Design review of a minibinder against flavodoxin

This site on flavodoxin poses a mixed chemical problem. Arginine-rich helices lie beside loops that expose both nonpolar side chains and polar backbone, and a binder must compensate for the water it displaces from each.

Target sequence: MRALVVYESMFGSTRIIAEAIAIGLSTQGVDVEASEVGTTSPRVEDDIDLLVVGAPTHTFTLSRPQTRSAAADQAAAPLVSTGMGLREWLNKLPRGGDMAVAAFDTHADKKVPGSASRAAHRRLRRRGYRAVLPAECFYVAGMQGPLVDGEIDRARTWGAELAITLQQSHGARATG

Starting binder, 74 residues: DDDDDLEEEIEKLEKKLEDDEDAKEDFKRLKKDAEELLKEDNSEDTRKKYLKYILMFLRMRNGKINKKYKILNW

This is the structural model for those sequences.
Amino acid sequence: MRALVVYESMFGSTRIIAEAIAIGLSTQGVDVEASEVGTTSPRVEDDIDLLVVGAPTHTFTLSRPQTRSAAADQAAAPLVSTGMGLREWLNKLPRGGDMAVAAFDTHADKKVPGSASRAAHRRLRRRGYRAVLPAECFYVAGMQGPLVDGEIDRARTWGAELAITLQQSHGARATG
Amino acid sequence: DDDDDLEEEIEKLEKKLEDDEDAKEDFKRLKKDAEELLKEDNSEDTRKKYLKYILMFLRMRNGKINKKYKILNW
């Protein structure tokens, strides 16, 4: 079983979550790679069983060129993602694959409306992909991090749960 | 008074989304999320806060970014 974790990240918090999810998947025997969205082809290879996508929540949703430019203006150093965002990557993803999917985001506060992961989840479902779990949010303490205590551990647990859930549906298929 | 001004601007900017289905869907989800959060706290202060969030989304989408909104990229 192979998985690909594709992430957009500005200040690093989303990258840290993506890497923790990849570790969680690998603890369940999944062969996994985490890759930055700007360097990842939306033509995902046929042998990927699970695509996990993640992005920071920018002004209540997936980033746009304007919000990425605003993030760059606030940074003293180059951002992690300097090219296209997850919104544009998903628009180029082929329709109707057998690949399972999941979506996550980083998010500032439970009381702030909107979610990049829910936006990504909906876009994946419209393209015909089967979601493994509901979209998931991981919280940051401030705009540039750090992650809230426990969120890295929670991301590893969520990655393991993705693997277990997917293997259970594949195990039923293998025995039938 | 302030609420009326915010709502009037929101209505004007919302009409500018008519030819962008992706932005219309993001806006619909933002409003739905705000409505759910208001079920827990429907005070005037909380209602004004969510109207300002909605306005921030619309201004950001329509290229009307002021300096205070630059520090609120989440």
């Amino acid at each position: 079983m192979r998985a690909l974790v594709v992430y957009e990240s500005m200040f690093g918090s989303t990258r840290i979550i993506a890497e923790a999810i990849a570790i969680g998947l690998s603890t369940q025997g999944v062969d996994v790679e985490a890759s930055e969205v700007g360097t990842t082809s939306p033509r995902v290879e046929d042998d990927i069983d699970l695509l996990v996508v993640g992005a920071p929540t920018h002004t209540f949703t997936l980033s746009r060129p304007q919000t990425r430019s605003a993030a760059a203006d606030q940074a003293a150093a180059p951002l992690v993602s300097t090219g296209m965002g997850l919104r544009e990557w998903l628009n180029k993803l082929p329709r109707g694959g057998d690949m399972a999917v999941a979506a996550f985001d980083t998010h500032a506060d439970k009381k702030v409306p909107g979610s990049a992961s829910r936006a990504a989840h909906r876009r994946l479902r419209r393209r015909g992909y089967r979601a493994v779990l509901p979209a998931e949010c991981f919280y940051v303490a401030g705009m540039q991090g750090p992650l809230v205590d426990g969120e890295i551990d929670r991301a590893r647990t969520w990655g393991a749960e993705l693997a277990i859930t997917l293997q259970q549906s594949h195990g039923a298929r293998a025995t039938g | 008074d302030d609420d009326d001004d915010l709502e009037e601007e929101i209505e004007k900017l919302e009409k500018k989304l008519e030819d962008d289905e992706d932005a219309k869907e993001d806006f619909k989800r933002l409003k739905k999320d705000a409505e759910e959060l208001l079920k827990e706290d429907n005070s005037e202060d909380t209602r004004k806060k969510y109207l300002k969030y909605i306005l921030m989304f619309l201004r950001m989408r329509n290229g009307k970014i002021n300096k205070k909104y630059k520090i609120l990229n989440w």

The structures and binding effects described here are a prediction model's presumably sensible estimates, and none has been measured. Each trial mutates the reference, meaning the best binder so far.

Trial 1. Y50D/Y53V/M60Q/N73Y alters binder helix 3 and the C-terminal loop. Y50 hydrogen-bonds to the target's K111 backbone, Y53 covers target F60 and P113, M60 meets target T59 and T67, and N73 grazes target M143. The set is predicted to weaken binding. Y73 settles against M143, and V53 and Q60 keep their partners, but D50 loses the hydrogen bond, a plausible cost.

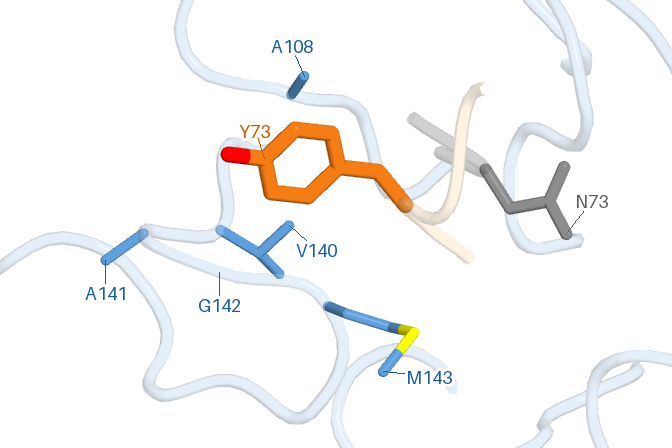
N73Y near target V140 and M143, with the old binder laid onto the new pose, the old side chain gray, the new one orange and target residues blue. Each close-up shows one of several predicted models, with close polar atoms joined by dashes; the description keeps to bonds found in a majority of the models.

Trial 2. In D20N/D22N/E25F/F57L, binder D20 skims target R64, D22 pairs with target R64, R87 and R123, E25 pairs with target R122, and F57 touches target F60. The result is computed to be strongly unfavorable. No reliable binding pose emerges, perhaps because acids facing the arginines are removed.

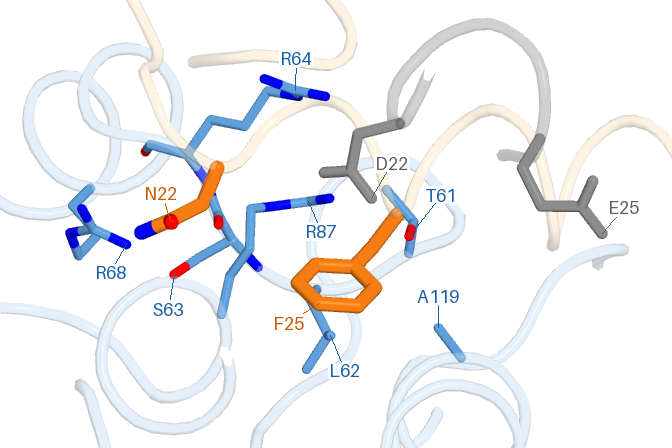
D22N/E25F laid onto the earlier pose, near target T61, R64 and R87.

Trial 3. D22Y/D33T/M56S/F57Y replaces the binder's arginine-bound D22, along with M56 and F57, which lie against target F60. D33, in binder helix 2, touches target P113, hydrogen-bonds to the G114 backbone and pairs with R118. The variant greatly underperforms in silico. It cannot be placed with confidence, so the contacts single out no cause.

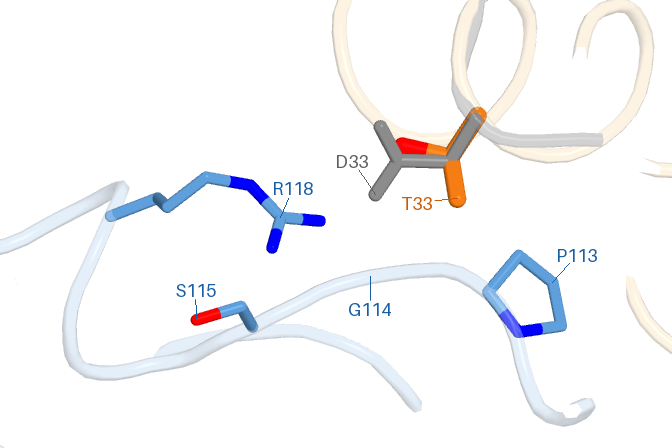
D33T laid onto the earlier pose, beside target P113, G114 and R118.

Trial 4. D26E/M60L changes binder D26, which bonds to target T61, R64, R87 and R123, and M60, which rests on target T59 and T67. The pair is predicted to be tolerated, with no real change, and the reference stays. Both new residues keep the same partners, suggesting room for a longer acid and a branched hydrophobe.

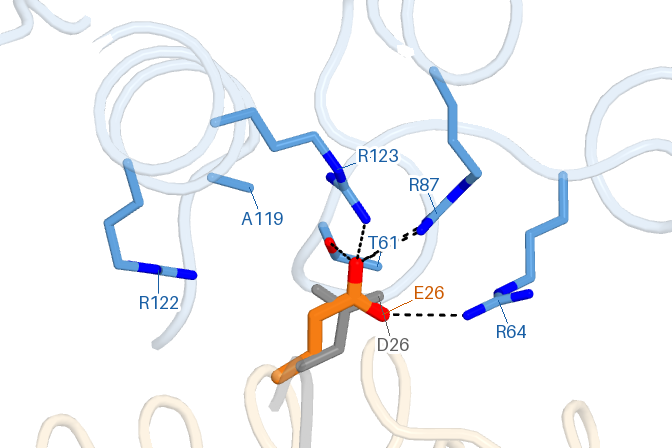
D26E among target T61, R64, R87 and R123.

Trial 5. E25D/L37F/M60L/R61Q spans binder helices 2 and 3. E25 pairs with target R122, L37 touches target K111 and P113, M60 meets target T59 and T67, and R61 sits against the like charge of target R64. The combination is predicted to strengthen binding and becomes the reference. D25 adds target R126, F37 adds target V112, Q61 hydrogen-bonds to R64, and binder E40 now pairs with K111. L60 keeps the same partners. Relieved repulsion and broader packing are likely contributors, though neither is isolated.

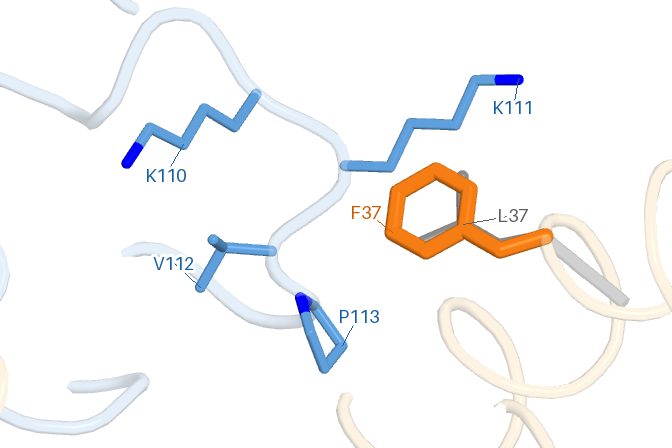
L37F beside target K111, V112 and P113.

Trial 6. D33S/E40Y/L60G/I71L replaces the binder acids paired with target R118 and K111, plus L60 on target T59 and T67 and I71 on target T67 and A70. The design is far inferior by the score. Both salt bridges vanish, G60 hardly reaches the target, and L71 keeps only A70. Losses of charge pairing and packing probably add up.

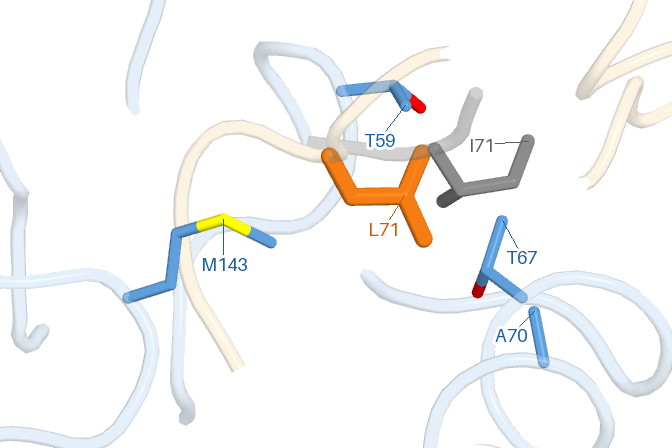
I71L near target T59, T67 and A70.

Trial 7. With D22P/R29Q/D33L/Y53F, the binder changes D22, now paired with target R123 and R126, R29 and D33, both beside target R118, and Y53 on target F60 and P113. This is predicted to be severely damaging. No dependable pose results. Proline may disturb helix 2, and leucine cannot reproduce the polar bonds of D33.

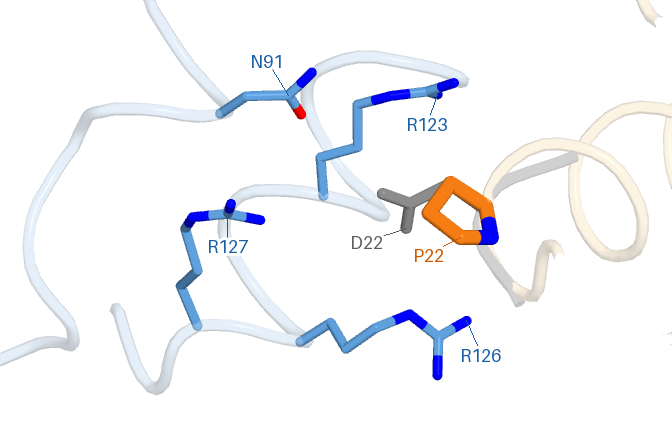
D22P laid onto the earlier pose, near target R123 and R126.

Trial 8. D33S/F37W/E40L/F57Y alters binder D33, bonded to target G114 and R118, F37 and E40 along the target's K111 loop, and F57, now against target T61. Binding is predicted to weaken sharply. The pose is too uncertain to explain why, although acids are again lost from helix 2.

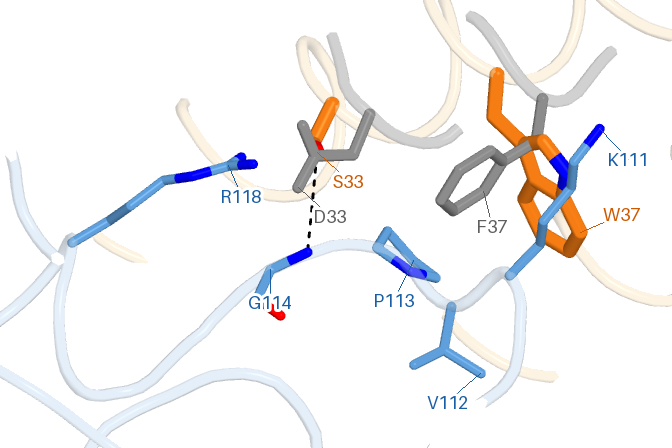
D33S/F37W with target K111, P113, G114 and R118.

Trial 9. E21K/D33S/F37Y/N73H changes binder E21 on target R126, D33 on target G114 and R118, F37 on target K111 through P113, and N73, hydrogen-bonded to target H58. The variant underperforms in silico. H73 finds new partners in target P56, T106, A108, V140 and M143, but K21 disengages and Y37 retains only K111. S33 holds the G114 backbone without the salt bridge. The helix 2 losses may outweigh any gain in the loop.

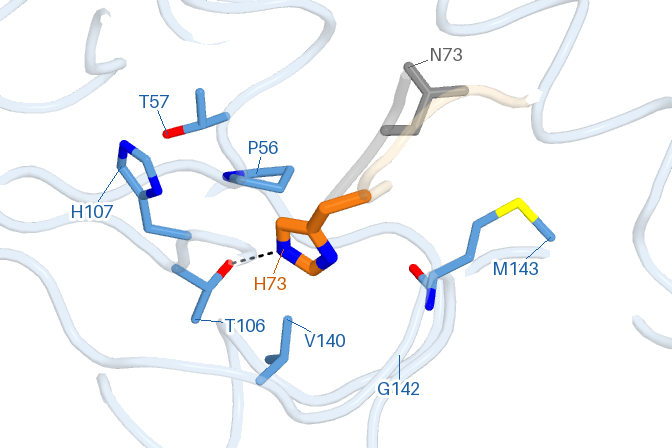
N73H among target P56, T106, V140 and M143.

Trial 10. R29D/A34V acts on binder helix 2, where R29 lies against target R118 and A34 only brushes target P113. The pair is computed to be favorable and is carried forward. D29 forms salt bridges with target R118 and R122, while V34 sits against P113. Turning repulsion into attraction is an appealing explanation, but the added packing may share the credit.

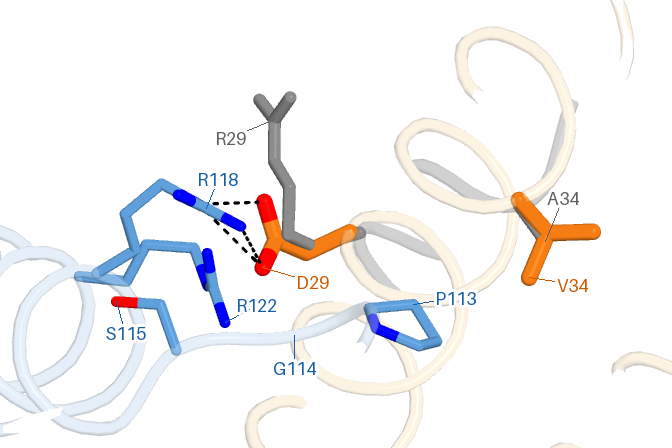
R29D/A34V facing target P113, R118 and R122.

Trial 11. In D26E/L30A/Q61M/L72V, binder D26 bonds to target T61, R122 and R123, L30 spans target F60 and P113, Q61 hydrogen-bonds to target R64, and L72 lies loosely near target T59. The set is inferior by the score. E26 shifts its salt bridges to target R64 and R87, and V72 gains backbone bonds to T59. However, A30 barely reaches the target and M61 loses the hydrogen bond. These losses are the likelier costs, since D26E is tolerated in trial 4.

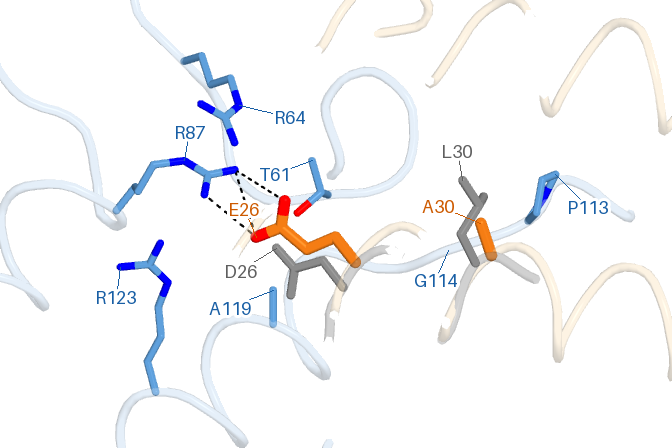
D26E/L30A with target T61, R64, R87 and P113.

Trial 12. D20N/K24R/N66I/N73F changes three binder residues with no lasting target contact, plus N73, which now only skims target T57, H58 and T59. The variant outperforms in silico, and all four mutations enter the reference. F73 nestles among target F11, H58, A70, A71, Q74 and M143, and the backbones of binder K64 and I66 bond to target Q66. Burying the ring plausibly anchors the binder's loop, although N73F is not tested alone.

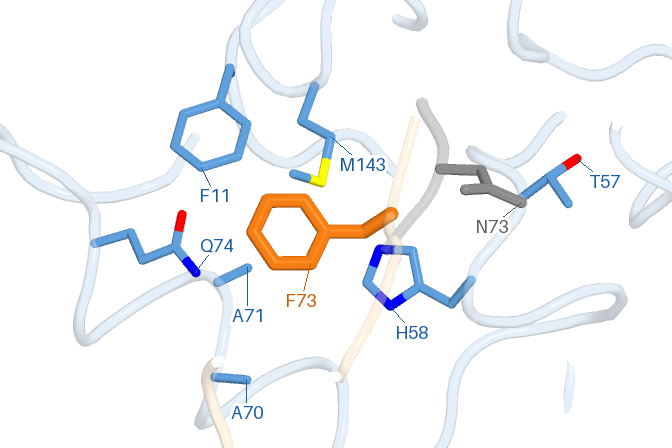
N73F among target F11, H58, A70, A71, Q74 and M143.

Trial 13. D33Q/L60Y replaces binder D33, bonded to target G114 and R118, and L60, which contacts target T59, Q66 and T67. The pair is predicted to weaken binding greatly. Q33 keeps the backbone hydrogen bond but forms no salt bridge. Y60 lies on target R64 and T67, and the binder's backbone bonds to Q66 disappear. Lost charge, excess bulk or both could be responsible.

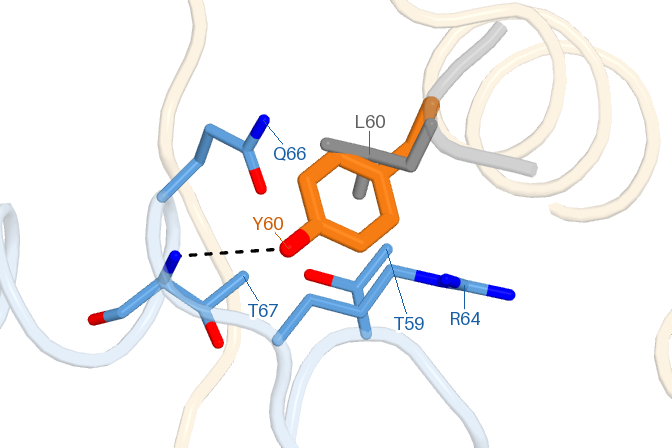
L60Y beside target T59, R64, Q66 and T67.

Trial 14. D33P/F37D/I65V/F73Y involves binder D33 and F37 along the target's P113 loop, I65 at the edge of target Q66, and F73 in the pocket beside target F11. The result is computed to be highly unfavorable. Y73 keeps most pocket contacts and V65 remains peripheral, whereas P33 loses the polar bonds and D37 disengages. The damage probably lies in helix 2, which proline may also distort.

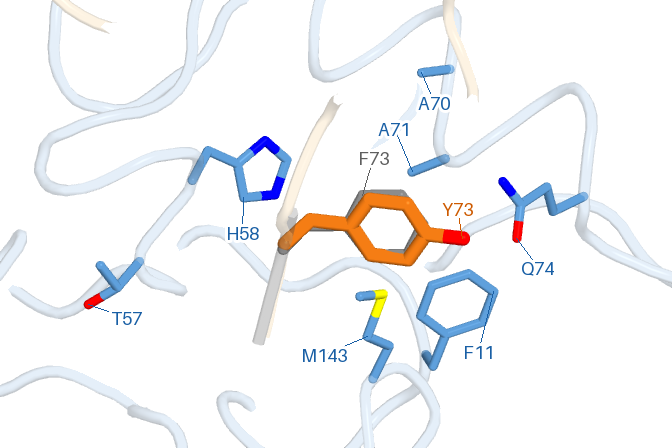
F73Y among target F11, H58, Q74 and M143.

Trial 15. L30S/I66Q changes binder L30, resting on target F60 and P113, and I66, whose backbone bonds to target Q66. The pair is predicted to be damaging. S30 makes only glancing contact, and the new glutamine has no stable partner. As with alanine in trial 11, a small residue at binder position 30 seems to leave the nonpolar patch poorly covered.

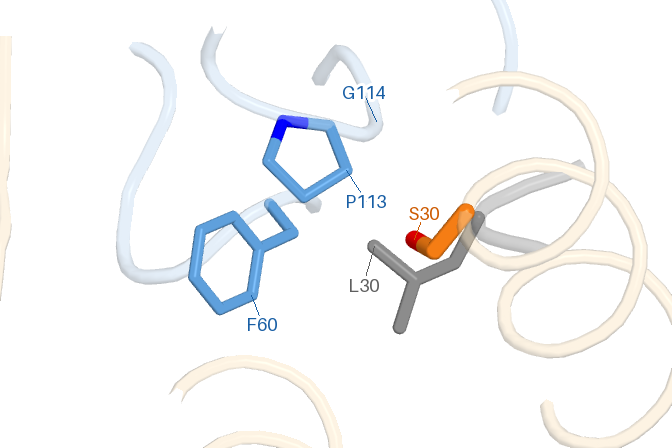
L30S near target F60, P113 and G114.

Trial 16. In D29E/F37G/E40P/I65V, binder D29 pairs with target R118 and R122, F37 covers target K111 through P113, E40 pairs with K111, and I65 grazes target Q66. By the score, this variant is far inferior. E29 keeps its salt bridges and V65 changes little, but G37 and P40 lose contact, and binder Y50 loses its bond to K111. Glycine and proline may also destabilize helix 2.

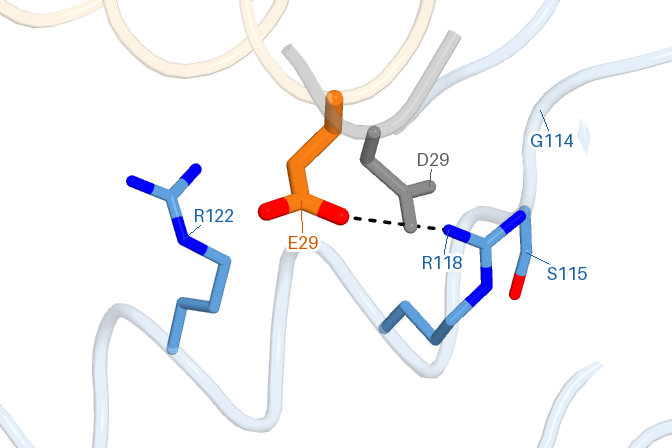
D29E facing target R118 and R122.

Trial 17. L60S/Q61W/K68D/W74L changes binder L60 on target T59, Q66 and T67, Q61 on target R64, and K68, paired with target D73. The binder's terminal W74 lies among target T57, H107, A108, V140, G142 and M143. Binding is predicted to weaken. S60 and W61 both engage R64, but D68 detaches and L74 keeps only a backbone bond to target T106. Losing the tryptophan's broad packing and the lysine's salt bridge probably matters.

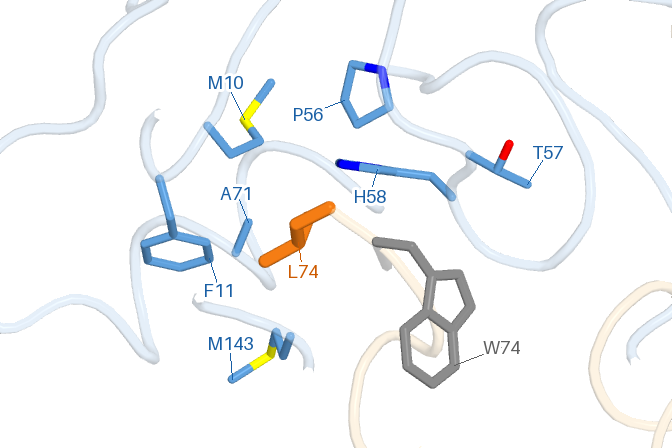
W74L near target P56, T57, H58 and M143.

Trial 18. E21A/D33P/E40M/L72R replaces the binder acids paired with target R126, R118 and K111, along with L72, which touches target F60 and bonds through its backbone to target T59. The variant underperforms heavily in silico. The salt bridges of those acids are gone, and R72 keeps the backbone bonds but leaves F60. Lost charge pairing and a proline within the helix are likely causes.

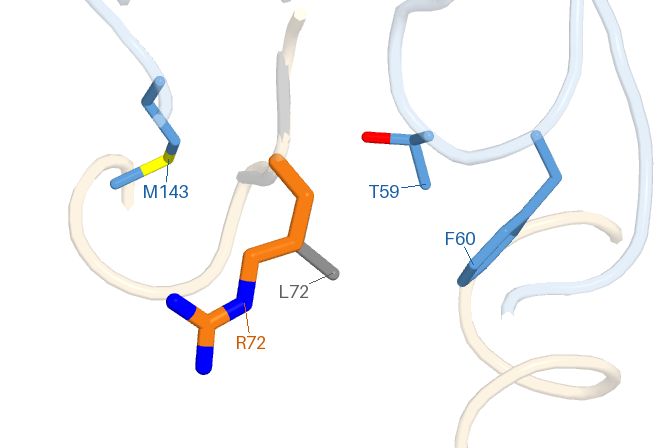
L72R beside target T59, F60 and M143.

The best design is the reference from trial 12, which also carries the mutations of trials 5 and 10, giving D20N/K24R/E25D/R29D/A34V/L37F/M60L/R61Q/N66I/N73F. It is far superior to the start by the score, and its interface is predicted with confidence.

Final sequence: DDDDDLEEEIEKLEKKLEDNEDARDDFKDLKKDVEEFLKEDNSEDTRKKYLKYILMFLRLQNGKIIKKYKILFW

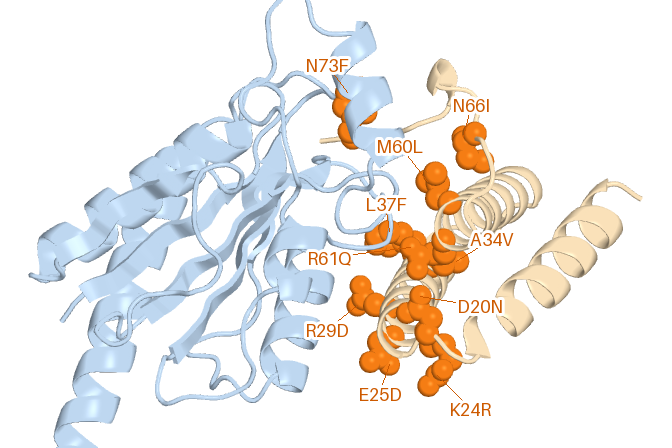
The final complex, with the target pale blue, the binder pale orange and side chains that differ from the start as orange spheres.

The predictions favor an acidic face on binder helix 2, with positions 21, 22, 25, 26, 29 and 33 meeting target R118, R122, R123 and R126, and position 40 meeting target K111. Binder D33 appears especially worth keeping: every variant that replaces it underperforms, although none changes it alone. Opposite target R64, the favored design uses a neutral hydrogen-bonding glutamine at position 61.

They also favor nonpolar cover over target F60 and the K111 to P113 loop, supplied by binder L30, V34, F37, Y50, Y53, M56 and F57, with a medium-sized hydrophobe at position 60. In the binder's C-terminal loop, F73 and W74 provide aromatic packing around target M143, while the backbone bonds to target T57, T59 and Q66. Because the mutations come in groups, the cautions are inferences: avoid positive charge facing the arginines, loss of the paired acids, small or polar residues at binder positions 30 and 37, very small or bulky ones at 60, and proline or glycine in the contacting helices.